# Side-chain swaps in an antibody Fv against L-dopachrome isomerase

The antibody covers a patch of L-dopachrome isomerase where a helix bearing both positive and negative charges meets several proline-containing loops. The light chain lies mainly along the helix, and the heavy chain over the loops.

Target sequence: MPVIHTHVSTPLSAEQRERIKTAYGQAITAVPGKSEGWLMCPFESDMPIYFAGDDSKPAAYVEVNVFGSDVPRSAWEQLTQSIMKALNEELGIPNDRTYIRYTATTDWGWNGSNF

Starting Fv: VH: QVQLTESGPGLVAPSQSLSITCTVSGFSLTSFRVHWVRQPPGKGLEWLVVIYYNGSAEYNSALKSRLSISKDNSKSQVFLKMNSLQTDDTAMYYCARDGGLDYWGQGTTLTVSS VL: DIELTQSPATLSVTPGDSVSLSCRASQSVYMFLHWYQQKSHESPRLLIKYATDLESGIPSRFSGSGSGTDFTLSINSVETEDFGMYFCQQAFEDKWTFGGGTKLEIK

Structure prediction before any mutation:
């Protein structure tokens, strides 16, 4: 069960969102045992984001949460490159104004139960 | 169809200022970044500046003190100004859309000569 | 600033030859590298995005490879319309830089 939650300070068109979602669906396979079939992709756009006290340029904050433990660092590294590529290509967000936070946990609820 | 068209003065004297306009069609300046790139005769490409959808900009560090960029979203126009022109500023000046710089204008020639 | 070094400066070939053009970055740009073609008296034309992604409308004889600091543009069976200048460009930092170019010319 993966989540890629994207916060951007730019506008986000439906077409841009679809292309980013498609890129995320491919990218999540870098995490062992994860696929688009369980992927949730929330998007928040037009969000004020200050980085180093400055909001004059586009910025992004992305949270990647997965059910599990012991995710290889190489999987996170591949996700970083794929997510930054998608946001840069579609939205022109500078790589140095993008934060991605990774979390793996076994404390996960779905369909009326916890795992 | 995406188009970009540059227009400028052609010939300018040394120490004067360049003002050139990029007129765009087929896309919104609120959705795409636009770049200026120049090419001296017989030489390579030099990136000058980018303007973001919100009007903020990032400049070539060596030229930053002489460059300014602005736009008018409603007129679909991007404006480049360069001060203190010298003969080595003679070049073709292009505007291009950010998408990996997927669309370029035809360019406008600037000659800096007395 | 990230410097891009293209080699060779000039490459002389016969149509039908296969060639490789090199671009080396002074530091890692990961996959954030683009390739352009420029024919005489024309604007640059985007060929490859993000090191390997062929731009729509570009013939499949063009391909890109590499990541990090070492990148290659390959042309399989050069055609007469392929002669001209080729530039690489890094898009990793928001202060974009171009390589010096490789001239592909007829032997």

All structures and binding effects are computed by a model rather than measured. Numbering is sequential along each chain. Each trial modifies the parent sequence, meaning the best design so far, and is compared with it.

## Trial 1

The variant with heavy-chain Y52M and light-chain D94I is predicted to bind far less avidly than the parent sequence. In the parent, Y52 rests against target P58 and P94, and D94 also meets target P94. The variant cannot be placed reliably. Flexible methionine may cover prolines less well than a flat ring.

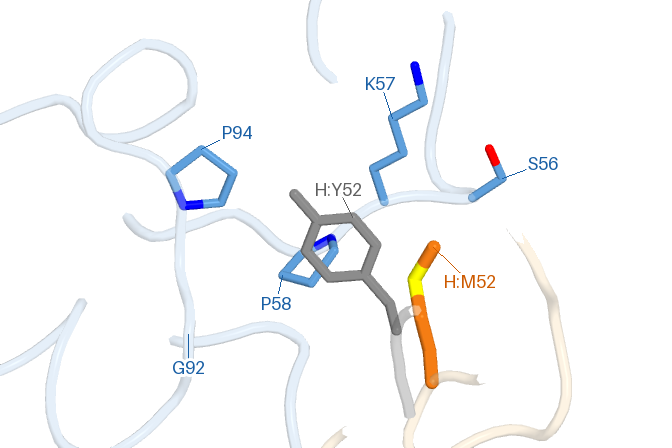
Heavy-chain Y52M near target P58 and P94, with the old side chain gray, the new one orange and target residues blue. Here and below, any dashes link polar atoms that lie close in one sampled model; the description keeps to bonds found in a majority of the models.

## Trial 2

Light-chain F32Y, D53Y and A91T: a large predicted impairment of binding. F32 ordinarily contacts target M84, K85, N88 and N95, D53 pairs with target K85, and A91 grazes the surface. The new binding position is uncertain, but crowding and loss of the salt bridge are plausible causes.

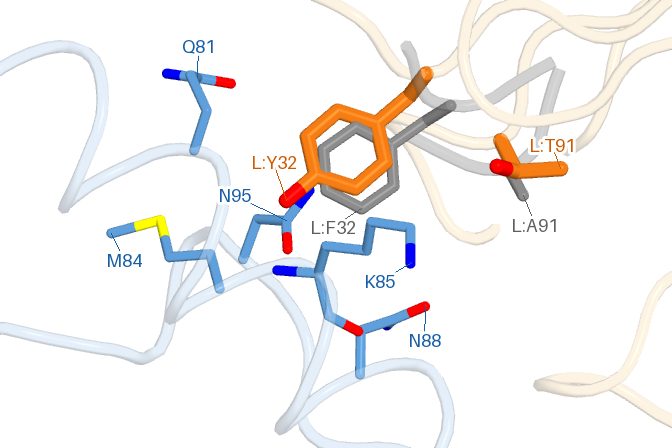
Light-chain F32Y and A91T with target M84, K85, N88 and N95.

## Trial 3

When heavy-chain Y53Q and light-chain Y50R are introduced, predicted binding declines sharply. Y53 covers target T10 and P58, while Y50 lies on target K85 and E89 and hydrogen-bonds to N88 and the E89 backbone. Both rings are removed, and no dependable complex emerges.

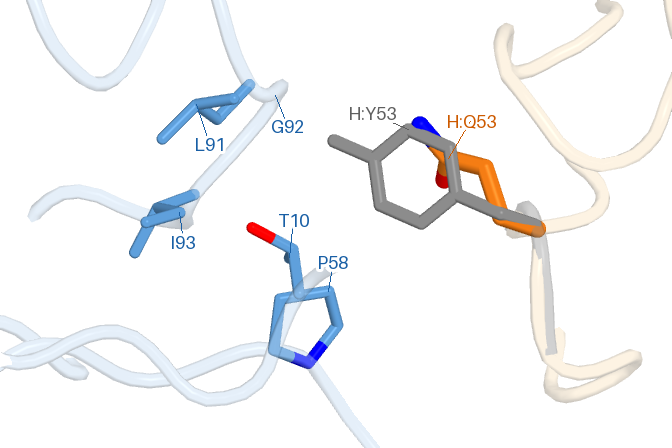
Heavy-chain Y53Q, overlaid on the parent complex, near target T10 and P58.

## Trial 4

The variant with heavy-chain N54D and light-chain Y30H is expected to bind much more weakly. N54 hydrogen-bonds to the target S56 backbone, and Y30 leans on target Q81. The new contacts are unresolved, although aspartate cannot donate a hydrogen bond as asparagine can.

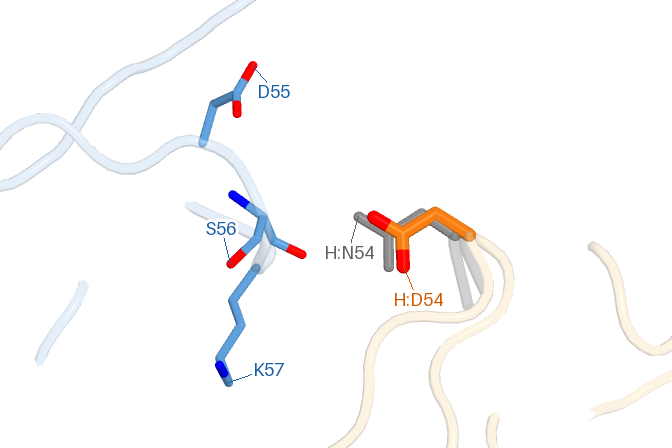
Heavy-chain N54D, overlaid on the parent complex, beside target D55, S56 and K57.

## Trial 5

Heavy-chain N54S and light-chain M31F: a severe predicted impairment. The model finds no trustworthy arrangement. Serine may be too short for the bond N54 makes, and rigid phenylalanine may not follow target Q81 and K85 as M31 does.

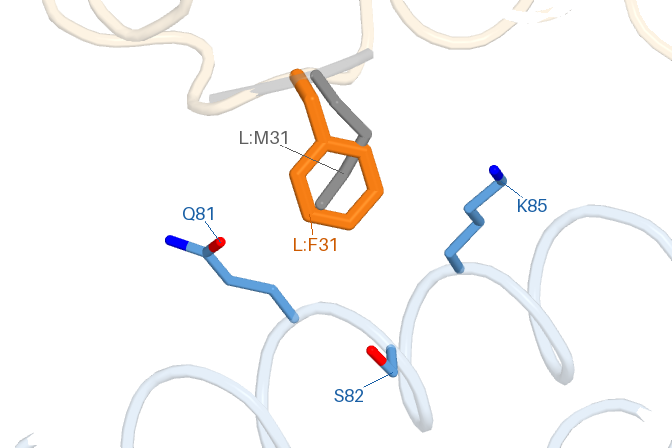
Light-chain M31F beside target Q81, S82 and K85.

## Trial 6

With heavy-chain R33S and N54Y and light-chain K49N, expected binding falls steeply. The original residues bond to the target G92 backbone, S56 backbone and E89 carboxylate, respectively. Three polar links are thus disturbed together, and the variant's placement is unclear.

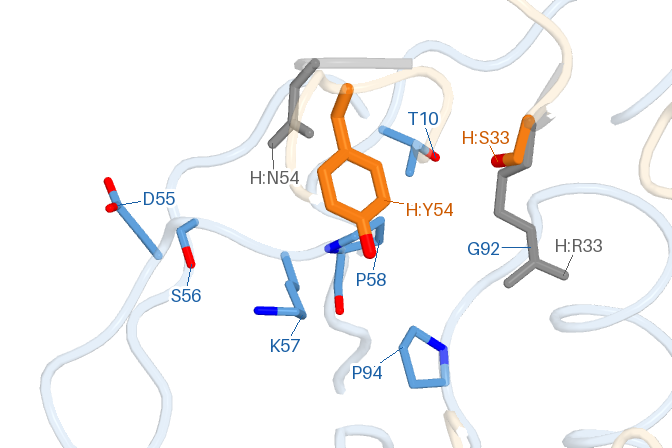
Heavy-chain N54Y and R33S, overlaid on the parent complex, near target S56 and G92.

## Trial 7

The variant with heavy-chain R33V, N54D and D102I is predicted to bind far less avidly. Valine cannot reproduce the R33 hydrogen bond to target G92, and N54D puts a negative charge near target D55. D102 has no lasting target contact. Without a reliable complex, the cause remains open.

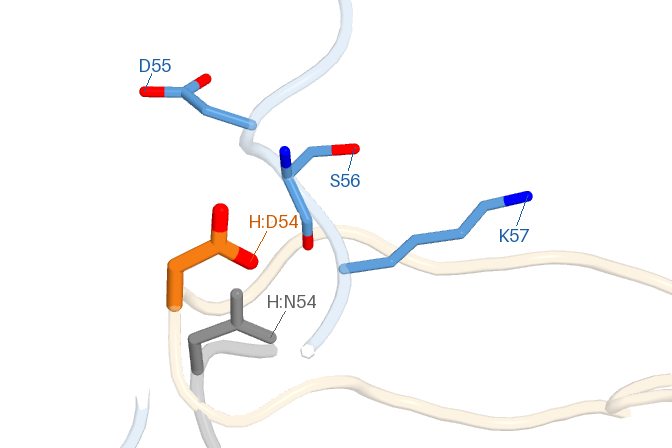
Heavy-chain N54D beside target D55, S56 and K57.

## Trial 8

Heavy-chain A57K with light-chain F32G and Y50F: a large computed impairment. Lysine replaces an alanine that brushes the like-charged target K57. The other swaps remove the F32 ring and Y50 hydroxyl from the helix face. Any could contribute, since the resulting geometry is uncertain.

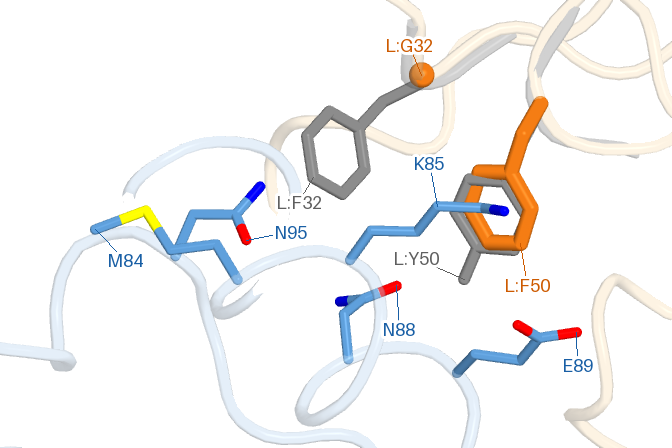
Light-chain Y50F and F32G, overlaid on the parent complex, with target M84, K85, N88 and E89.

## Trial 9

When heavy-chain Y52R and S56T and light-chain D94S are introduced, modelled binding drops markedly. Y52 and D94 both border target P94, and heavy-chain S56 bonds to the target S56 backbone. No convincing complex forms, and arginine may be a poor substitute for a ring against prolines. The starting design remains the parent sequence.

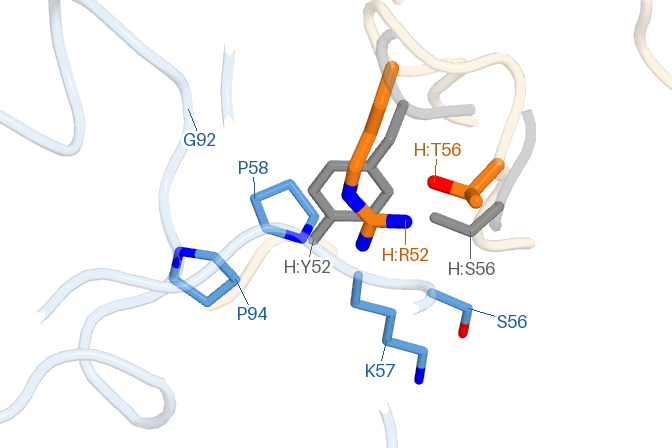
Heavy-chain Y52R and S56T near target S56, K57, P58 and P94.

## Trial 10

The variant with heavy-chain Y53H and G99H and light-chain Y30W is predicted to bind more avidly than the parent sequence. H53 retains target T10 and exchanges P58 for P11. Where G99 in CDR-H3 made no lasting contact, H99 rests on target E89 and E90 and hydrogen-bonds to E90. W30 extends its contact from target Q81 to T80 and M84.

Elsewhere, the heavy-chain S31 backbone gains a bond to target Q16, while light-chain F92 loses its packing against target N95. A histidine donor suits the acidic end of the helix, but its contribution is not isolated. All three swaps are carried forward.

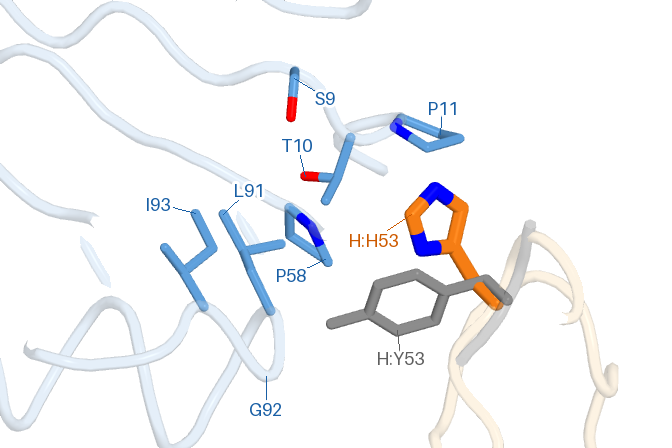
Heavy-chain Y53H near target T10, P11 and P58.

## Trial 11

Heavy-chain S31T and light-chain W30V: a predicted improvement. T31 only grazes target Q16, losing the backbone hydrogen bond, and V30 keeps target Q81 while giving up T80 and M84. These reduced contacts do not explain the gain, but suggest that the bulk of tryptophan is unnecessary. Both swaps join the parent sequence.

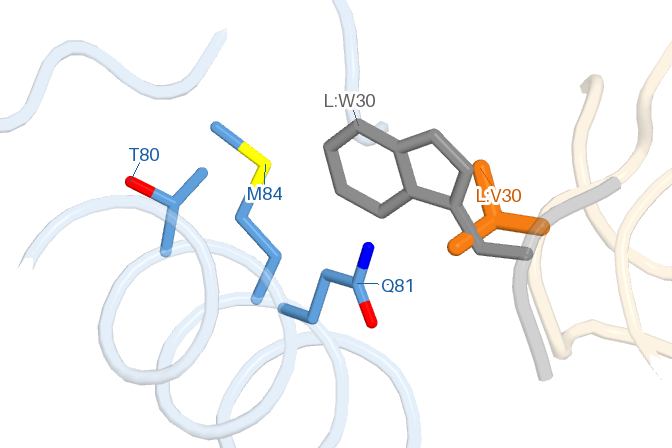
Light-chain W30V beside target T80, Q81 and M84.

## Trial 12

With heavy-chain N54Q and S56E, predicted binding declines. Both hydrogen bonds to the target S56 backbone disappear. Q54 merely skims target D55 to K57, and E56 lies against target S56 and K57 without forming a salt bridge. The longer side chains apparently miss the geometry this loop requires.

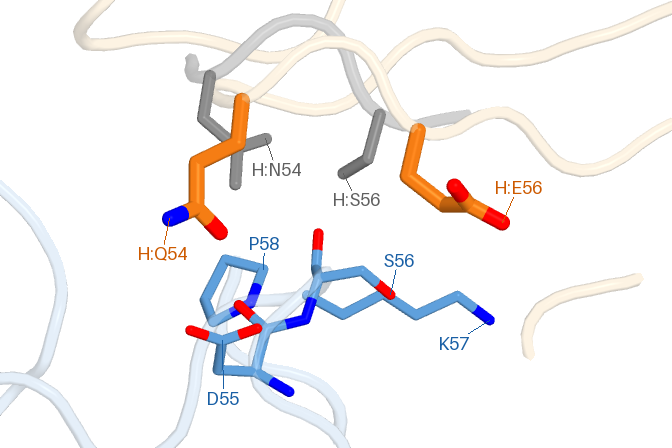
Heavy-chain N54Q and S56E along target D55 to P58.

## Trial 13

The variant with light-chain Y50F and F92S is expected to bind far less avidly. F50 still covers target K85 and E89 but loses the bonds to N88 and the E89 backbone. S92 preserves the backbone bond to target N95. Heavy-chain S56 gains packing on target S56, while heavy-chain H99 loses its bond to target E90. The missing tyrosine hydroxyl is a likely cause, though F92S may contribute.

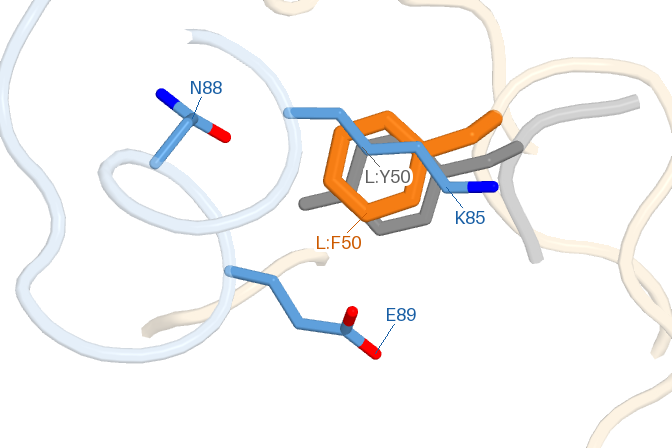
Light-chain Y50F with target K85, N88 and E89.

## Trial 14

Heavy-chain N54L and D98Y with light-chain D94N: a predicted impairment. L54 touches target S56 but cannot hydrogen-bond through its side chain. Y98 loses the faint contact D98 had with target E89, and neighbouring H99 loses its bond to target E90. N94 stays on target P94, so the lost polar links are the likelier explanation.

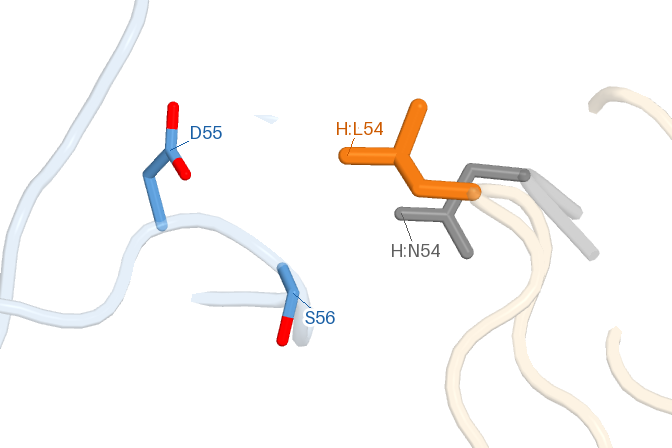
Heavy-chain N54L beside target D55 and S56.

## Trial 15

When heavy-chain A57V and light-chain M31N and D94T are introduced, computed binding declines sharply. V57, like alanine, only brushes target K57. N31 loses target Q81 and scarcely reaches K85, while T94 retreats from target P94. Looser packing at these two sites may account for the loss.

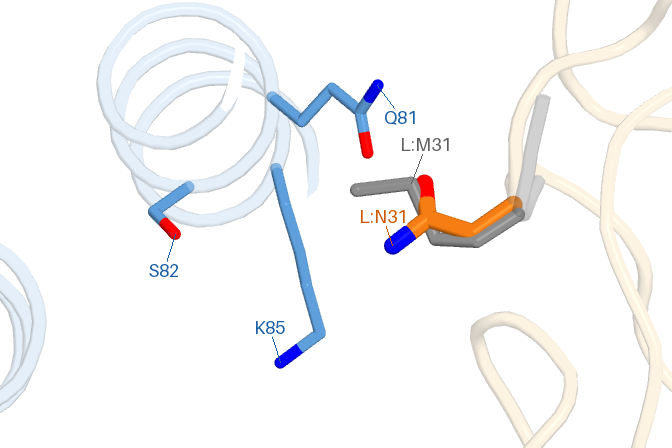
Light-chain M31N beside target Q81, S82 and K85.

## Trial 16

The variant with heavy-chain T30F and E58Q and light-chain F32S is predicted to bind much more weakly. T30 only grazes target P11, but E58 forms a salt bridge with target K57, and F32 spans target M84, K85, N88 and N95. The variant cannot be positioned reliably; losing the charge or the ring could be responsible.

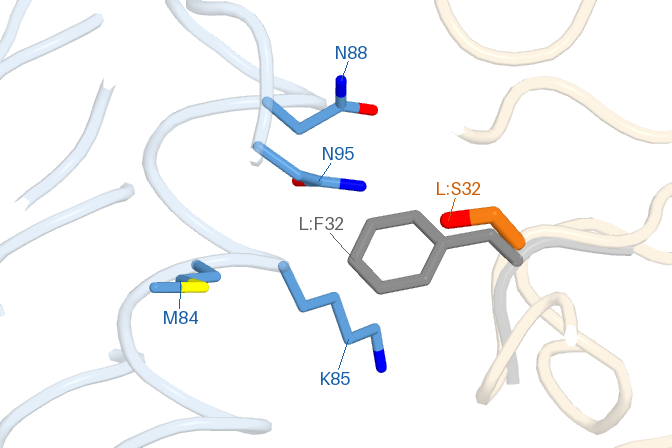
Light-chain F32S, overlaid on the parent complex, with target M84, K85, N88 and N95.

## Final design and target preferences

The best design comes from trial 11 and carries heavy-chain S31T, Y53H and G99H and light-chain Y30V. It is predicted to bind far better than the starting Fv, with a confidently modelled interface.

Final Fv: VH: QVQLTESGPGLVAPSQSLSITCTVSGFSLTTFRVHWVRQPPGKGLEWLVVIYHNGSAEYNSALKSRLSISKDNSKSQVFLKMNSLQTDDTAMYYCARDHGLDYWGQGTTLTVSS VL: DIELTQSPATLSVTPGDSVSLSCRASQSVVMFLHWYQQKSHESPRLLIKYATDLESGIPSRFSGSGSGTDFTLSINSVETEDFGMYFCQQAFEDKWTFGGGTKLEIK

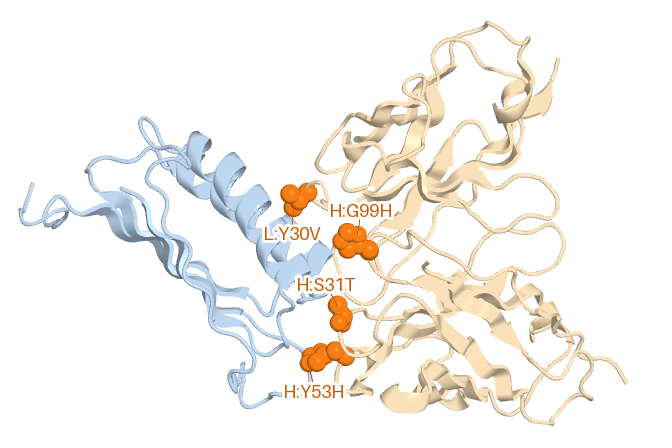
The final complex, with the target pale blue, the Fv pale orange and side chains differing from the start as orange spheres.

Along the helix, the predictions favor light-chain M31 and F32 for packing, Y50 for both its ring and its hydroxyl, and K49 and D53 opposite target E89 and K85. Valine suffices at light-chain position 30, and heavy-chain H99 supplies a hydrogen bond to target E90.

Over the loops, they favor rings at heavy-chain Y52 and H53, which in the final model cover target T10, P58 and P94. Heavy-chain R33, N54 and S56 bond to exposed target backbone, and heavy-chain E58 pairs with target K57. Light-chain D94 meets target P94, and the light-chain F92 backbone bonds to target N95.

The predictions disfavor replacing heavy-chain N54 or light-chain F32, Y50 or D94, and removing salt-bridge partners. Because every trial combines swaps, these single-position preferences remain inferences.